Designing a minibinder for a DUF4276 family protein

The target is a DUF4276 family protein from Streptoalloteichus tenebrarius.

Target sequence: MRVIVLIDRDGDDCAQLKERLEKEARSARLVTRATSPTEWVVATRIAARELENWYFGDWTAVRRSFSQVAERPPASYRNNPDCAAKKTSEAFVGVLRDAGIRLESKPTWAKRIAPHLEPERNTSPSFRAFWKAVEELADP

Starting binder: MKEKFVIVILKNYEDPIIELKEDGIVLVKARSKKNGKVIVLEYKAEKVSLKKLLKDVVELYNQ

Co-folded model of the target and the binder:
Amino acid sequence: MRVIVLIDRDGDDCAQLKERLEKEARSARLVTRATSPTEWVVATRIAARELENWYFGDWTAVRRSFSQVAERPPASYRNNPDCAAKKTSEAFVGVLRDAGIRLESKPTWAKRIAPHLEPERNTSPSFRAFWKAVEELADP
Amino acid sequence: MKEKFVIVILKNYEDPIIELKEDGIVLVKARSKKNGKVIVLEYKAEKVSLKKLLKDVVELYNQ
């Protein structure tokens, strides 16, 4: 039995957040993937800045959910879906607002976008790290 | 070769203490970032199909 812990970075320092999670696992006597890639019980995964960065990694899914949004994501996210220059949810609100959509509900975004997400299309490095761990454990 | 597993979502929690129990039960004791209260979350590890897993994770994360 294995555990994948998922959390977003938000405003934290990524290395400090990772160290905190690793420390908590060690105090519980749980082997982490960072310390043993073959014998681990817990893997910690951090979505870069916010989970919404994963939407920027699959713009096809976003466009299928909101056909009015621009054909390409904002320039800062095009080759860097995990861009952390500002809160990712604020960037996504801006994308929708530029398309005339006044929607700021993260739960609603998830319900609209998630059905269209395809793991194979997603170029976010934080998503790829998460999905690699899942694929190691799940049946195809 | 494939295992039962669980994805623990900690967006709104800190200082997790993870305990593995029998029968695939995972207990997570964590502090709420919102009000500082300590709660116990219970998960059951299962064999999981990839087909809708991403959808479920994204929706749960944003509840």

Every structure and binding effect described here is predicted rather than measured.

What does Y13R do in a binder loop where Tyr13 only grazes target Ile7?

Result: Computed binding goes up, and this mutant becomes the parent sequence. Arg13 rests against Ile7, perhaps helped by its long, flexible stem, and binder Ile18 gains a backbone hydrogen bond to target Glu24.

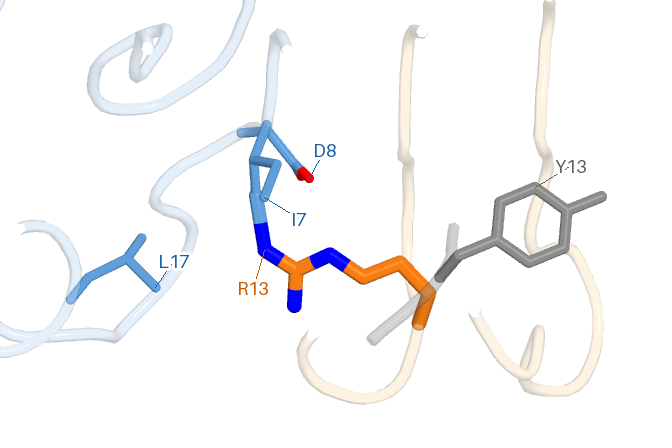
Y13R near target Ile7, Asp8 and Leu17, with the old side chain gray, the new one orange and target residues blue. Each close-up shows one of several predicted models, with close polar atoms joined by dashes; the text follows the consensus of the predictions, so the two can differ.

Val6, in the binder's first strand, touches target Met1 and forms backbone hydrogen bonds with Arg2 and Ile4. What follows from V6F?

Result: Predicted affinity falls steeply, and no reliable complex emerges. The larger ring may crowd the paired strands.

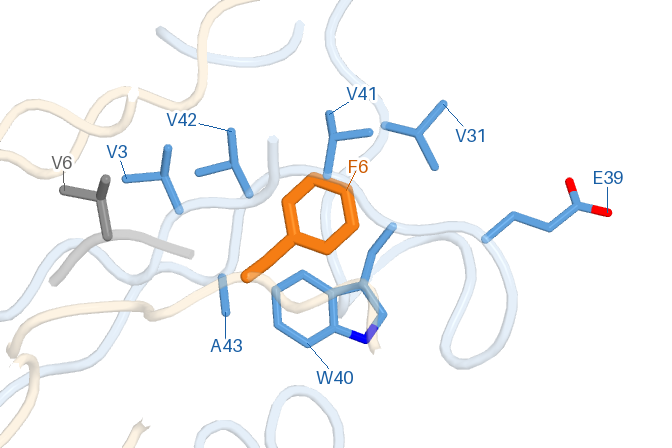
V6F laid onto the parent's pose, near target Val3, Trp40 and Val42.

Binder Val8 pairs its backbone with target Ile4 and Leu6. How does V8D fare?

Result: It badly underperforms in silico, with no dependable placement. Aspartate is a poor strand former, and its charge is probably costly to bury here.

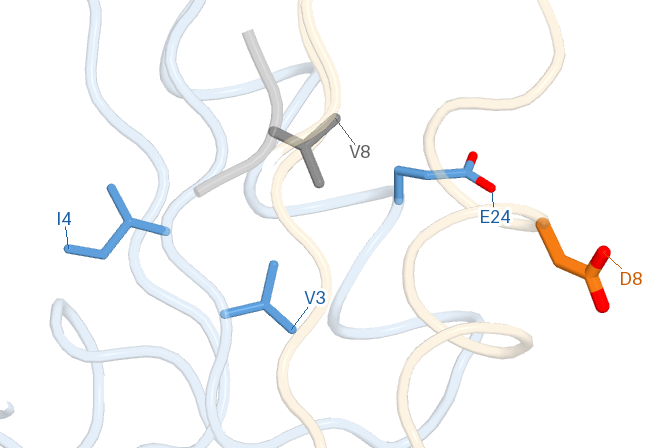
V8D laid onto the parent's pose, near target Val3, Ile4 and Glu24.

What about L20R, where the binder's second strand leans on target Leu30?

Result: Computed binding holds about level, and the parent sequence stays. Arg20 keeps the Leu30 contact and reaches target Arg29, where like charges may cancel any benefit.

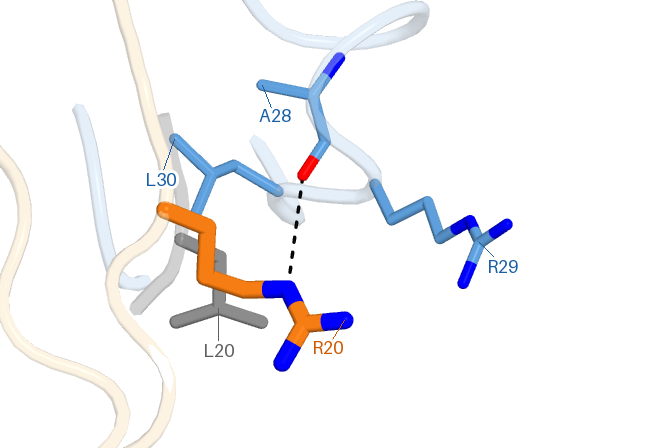
L20R beside target Ala28, Arg29 and Leu30.

Binder Val26 meets target Val3, Leu30 and Val42, while loop residue Glu46 has no lasting partner. What comes of V26T/E46D?

Result: Predicted affinity is essentially unchanged, and neither mutation is kept. Thr26 retains only Val3, and Asp46 also lacks a partner. Threonine's valine-like shape may make it tolerable.

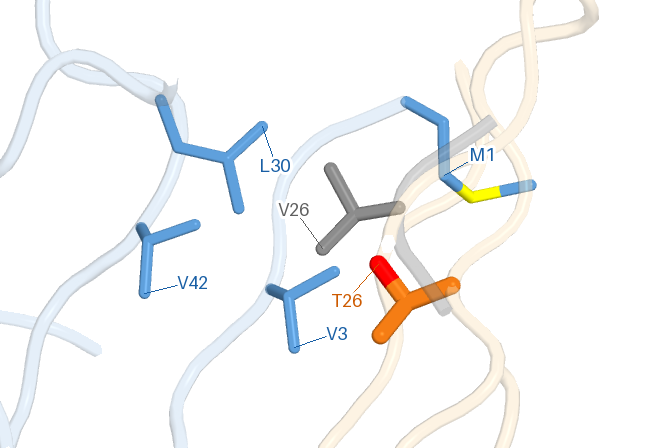
V26T among target Met1, Val3, Leu30 and Val42.

How does V8E/R13Y behave, given that binder Val8 pairs with target Ile4 and Leu6, and Arg13 touches Ile7?

Result: Computed binding goes far down, and the binder cannot be placed with confidence. The starting binder docked with Tyr13, so suspicion falls on another acid at position 8.

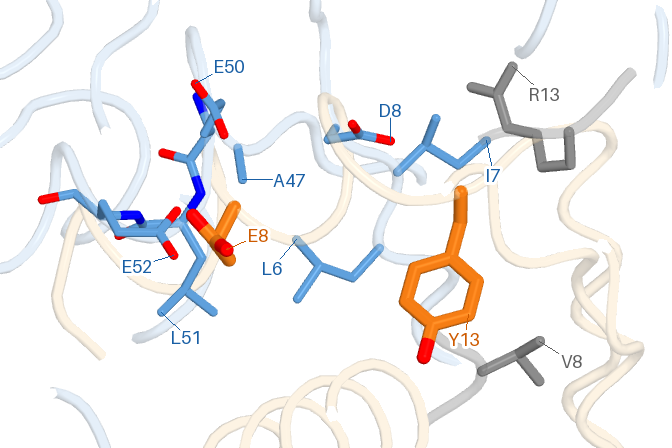
V8E/R13Y laid onto the parent's pose, near target Leu6, Ile7 and Asp8.

Binder Phe5 lies against target Leu137, and Leu20 against Leu30. What happens with F5M/L20M?

Result: The mutant underperforms in silico. Met5 touches Ile4, Val134 and Leu137, and Met20 keeps Leu30. Flexible methionines may fit less snugly despite the wider reach, but neither mutation is tested alone.

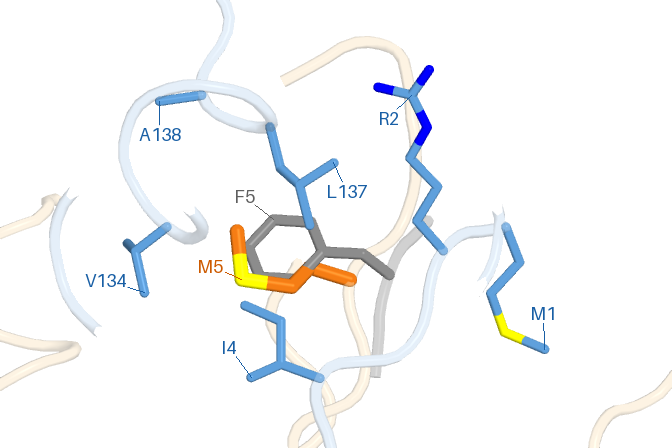
F5M near target Ile4, Val134 and Leu137.

Binder Leu10 hydrogen-bonds to the backbone of target Leu6 and touches Ile7. What is the effect of L10K?

Result: Predicted affinity drops sharply. Lys10 preserves both contacts, but the salt bridge from binder Glu3 to target Arg2 disappears. A charge beside hydrophobic Ile7 is probably unfavorable.

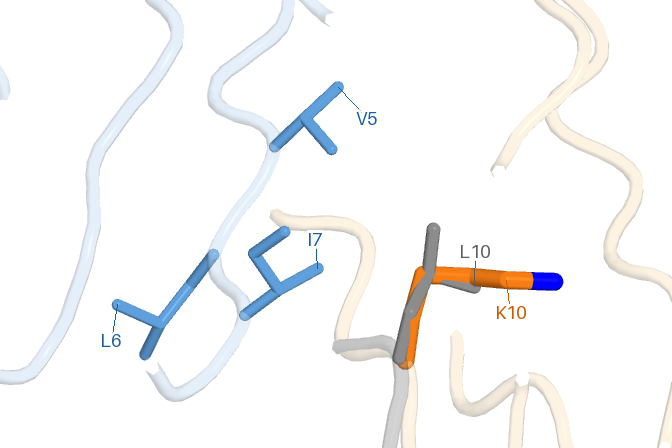
L10K alongside target Val5, Leu6 and Ile7.

Pro16, in the binder's second strand, contacts target Ile7 and Leu21, and Leu50, in its helix, contacts Trp131 and Ala138. Where does P16V/L50A lead?

Result: It outperforms in silico and becomes the parent sequence, with Arg13 retained. Val16 keeps both partners. Ala50 touches Trp131 and Pro140 and forms a backbone hydrogen bond with Asp139. Valine may suit the strand better, and alanine may let the target's tail approach, but the credit cannot be divided.

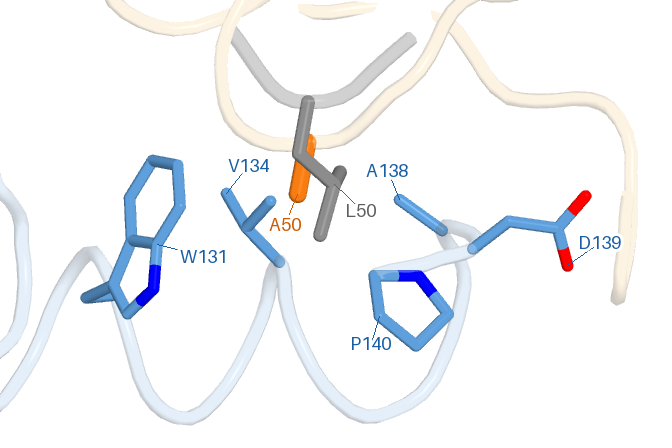
L50A near target Trp131, Ala138, Asp139 and Pro140.

In this parent sequence, binder Val6 still touches target Met1 and pairs with Arg2 and Ile4. What does V6F do here?

Result: Computed binding goes down. Phe6 maintains those contacts, but binder Ala50 loses target Asp139 and Pro140. The ring may subtly disturb how the binder sits.

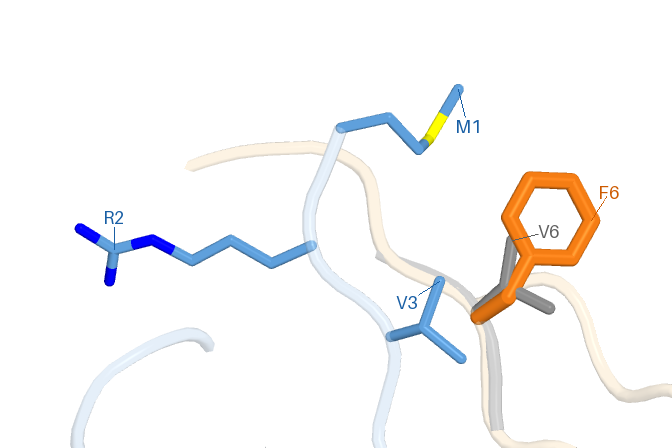
V6F next to target Met1, Arg2 and Val3.

Lys55, on the binder's helix, rests against target Ala114 and Pro115. How does the charge reversal K55E turn out?

Result: Predicted affinity falls a long way. Glu55 touches the same residues, while distant binder Glu3 loses its salt bridge to target Arg2. An acid may suit this surface poorly, though the local contacts do not explain the drop.

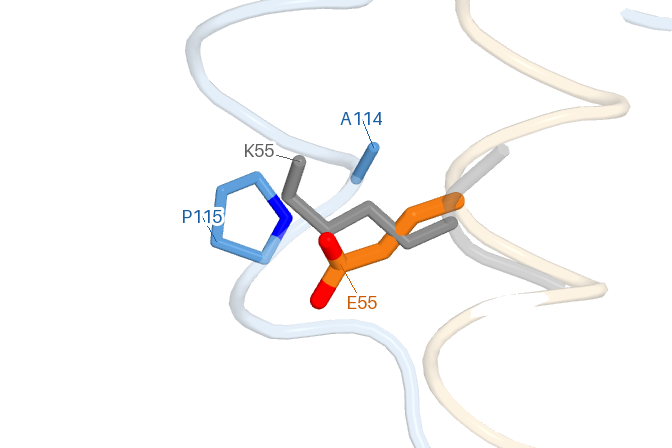
K55E against target Ala114 and Pro115.

Binder Ala45 has no regular target partner, and Tyr61 touches target Leu51. What does A45K/Y61W bring?

Result: The mutant underperforms by a wide margin in silico. Lys45 reaches Ala138 and Pro140, and Trp61 adds Leu6, Ile7 and Asp8, but binder Glu3 loses target Arg2 and Leu137. Extra bulk at either position may strain the fit.

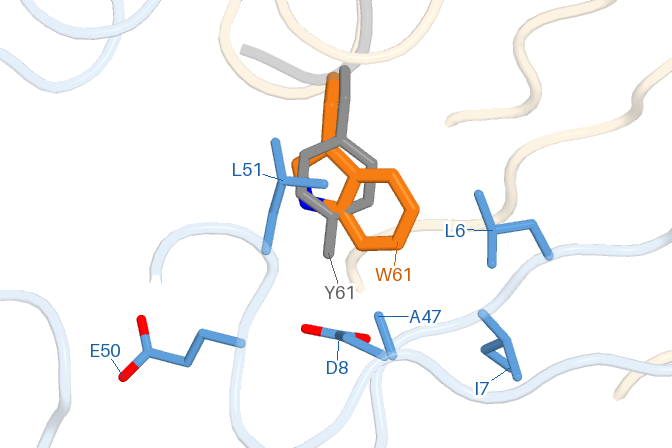
Y61W near target Leu6, Ile7, Asp8 and Leu51.

What happens with V26L, where the binder's valine meets target Val3 and Leu30?

Result: Computed binding goes down, although Leu26 also reaches Val42. Since the threonine mutant held level, this strand position may prefer a compact, beta-branched side chain.

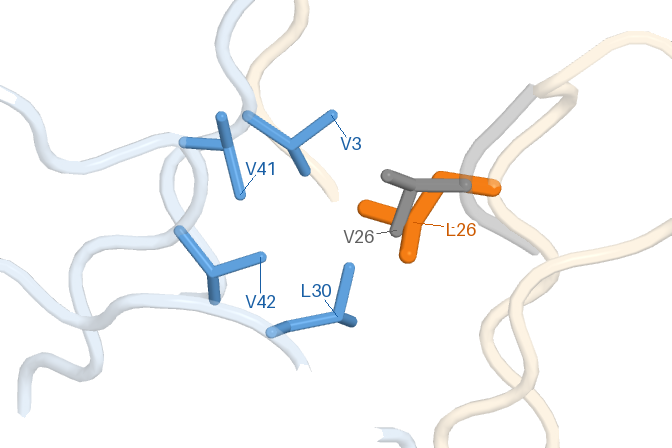
V26L among target Val3, Leu30, Val41 and Val42.

Binder Val6 touches target Met1 and pairs with Arg2 and Ile4, and Lys55 touches Ala114 and Pro115. How does V6F/K55E compare with the parent sequence?

Result: Predicted affinity falls. Both positions keep their partners and Phe6 adds Val3, but the salt bridge to target Arg2 is lost again. The decline is milder than with K55E alone, so the penalties do not simply add.

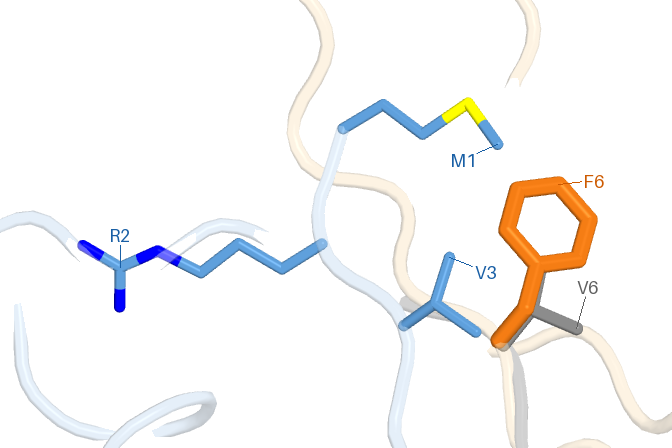
V6F beside target Met1, Arg2 and Val3.

Binder Ile7 contacts target Ile4 and Phe130, and Val8 pairs with Ile4 and Leu6. What comes of I7M/V8I?

Result: Computed binding goes down heavily, and the binder shifts position. Met7 has no stable partner, and Ile8 only brushes target Glu24, its backbone pairing gone. The first strand seems to have lost its anchorage.

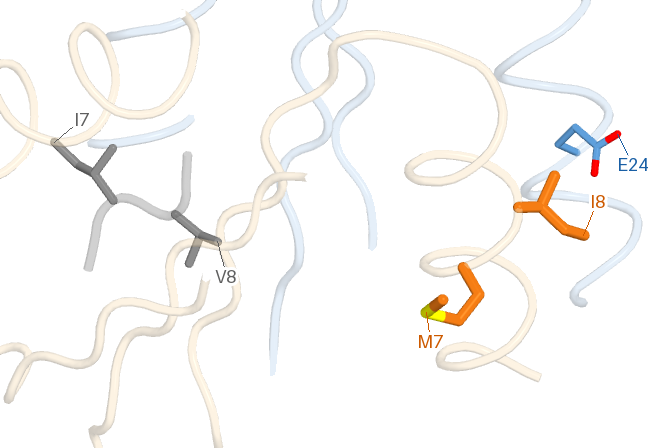
I7M/V8I near target Glu24, with the parent laid onto the mutant's pose.

Now take V8I/L54V, with binder Val8 paired to target Ile4 and Leu6, and Leu54 nestled among Leu117, Pro119, Phe127 and Trp131. How does it fare?

Result: It performs about as well in silico as the parent sequence, which stays. Ile8 preserves the pairing, suggesting that Met7 drove the previous loss. Val54 keeps only Phe127 and Trp131, perhaps offset by binder Val57 meeting target Phe130.

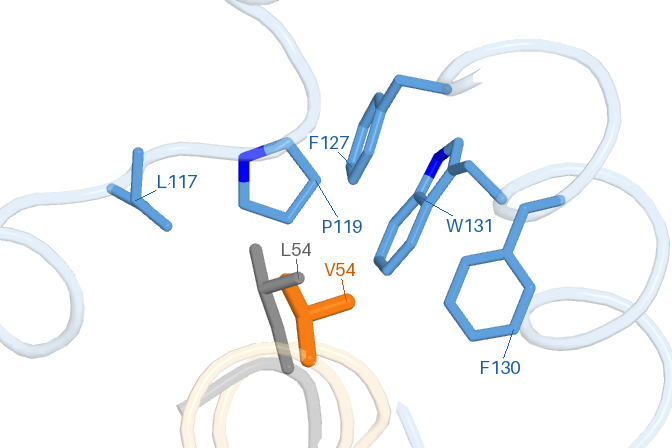
L54V near target Leu117, Pro119, Phe127 and Trp131.

Binder Ala50 engages target Trp131, Asp139 and Pro140, while Leu54 contacts Leu117, Pro119, Phe127 and Trp131. What is the effect of A50L/L54I?

Result: Predicted affinity plunges, with no trustworthy arrangement of the complex. Earlier designs docked with Leu50, so the shape of Ile54, or the two mutations together, may crowd the helix against the target.

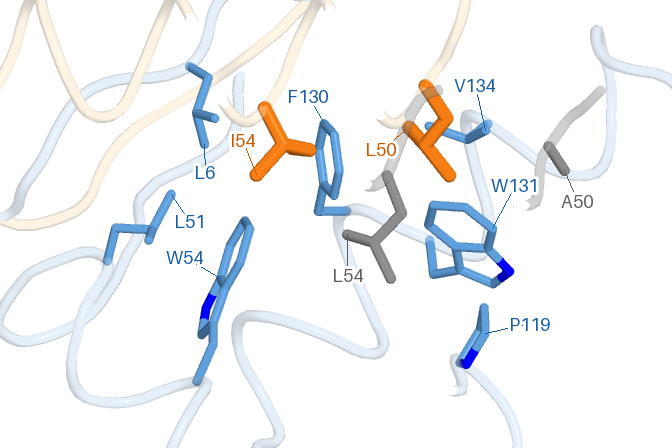
A50L/L54I laid onto the parent's pose, near target Pro119, Phe130, Trp131 and Val134.

Binder Ile18 touches target Glu24 and Ala25, with a backbone hydrogen bond to Glu24, and Leu20 touches Leu30. What does I18K/L20Y do?

Result: The mutant strongly underperforms in silico. Neither new residue keeps a consistent target contact. Position 20 tolerated arginine, which points tentatively to Lys18, though the tyrosine ring could also be responsible.

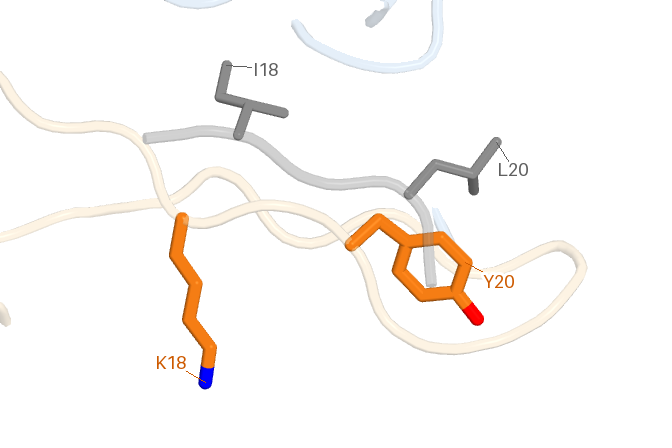
I18K/L20Y, with the parent laid onto the mutant's pose and no target residues drawn.

The best design overall is Y13R/P16V/L50A, whose computed binding is far above that of the starting binder.

Final binder: MKEKFVIVILKNREDVIIELKEDGIVLVKARSKKNGKVIVLEYKAEKVSAKKLLKDVVELYNQ

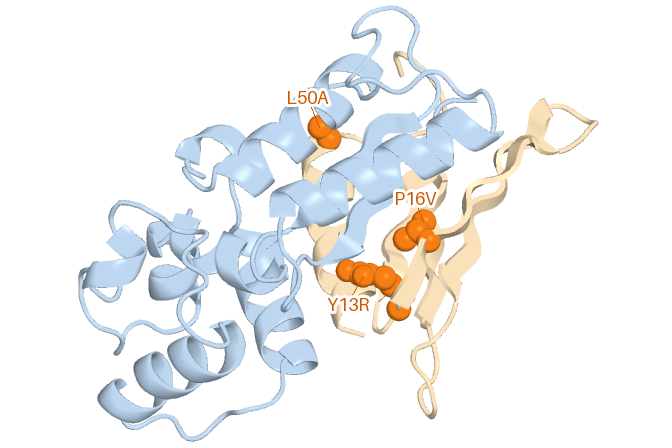
The final complex, with the target pale blue, the binder pale orange and the mutated side chains as orange spheres.

The predictions favor a binder strand that pairs with target Arg2, Ile4 and Leu6 through its backbone and carries hydrophobic side chains: Phe5, Val6, Ile7, valine or isoleucine at 8, and Leu10. On either side, binder Glu3 forms a salt bridge with target Arg2, and Arg13 bridges to target Asp8 and Asp12 in the final model. The neighboring strands do well with Val16, Ile18 and a compact residue at 26, while position 20 can accept arginine.

On the binder's helix, the models favor a small Ala50 near the target's tail, though it only arrived together with Val16. They also favor leucine, or possibly valine, at 54 against target Phe127 and Trp131, and lysine over glutamate at 55. Binder Val58, never mutated, fills a patch formed by target Leu51, Tyr55 and Leu117.

The predictions argue against acids at binder position 8, lysine at 10, phenylalanine at 6, leucine at 26 and, less certainly, methionine at 7 or added bulk at 45 and 61. They reward an undisturbed strand pairing and a snug helix more than side chains that merely touch more of the target.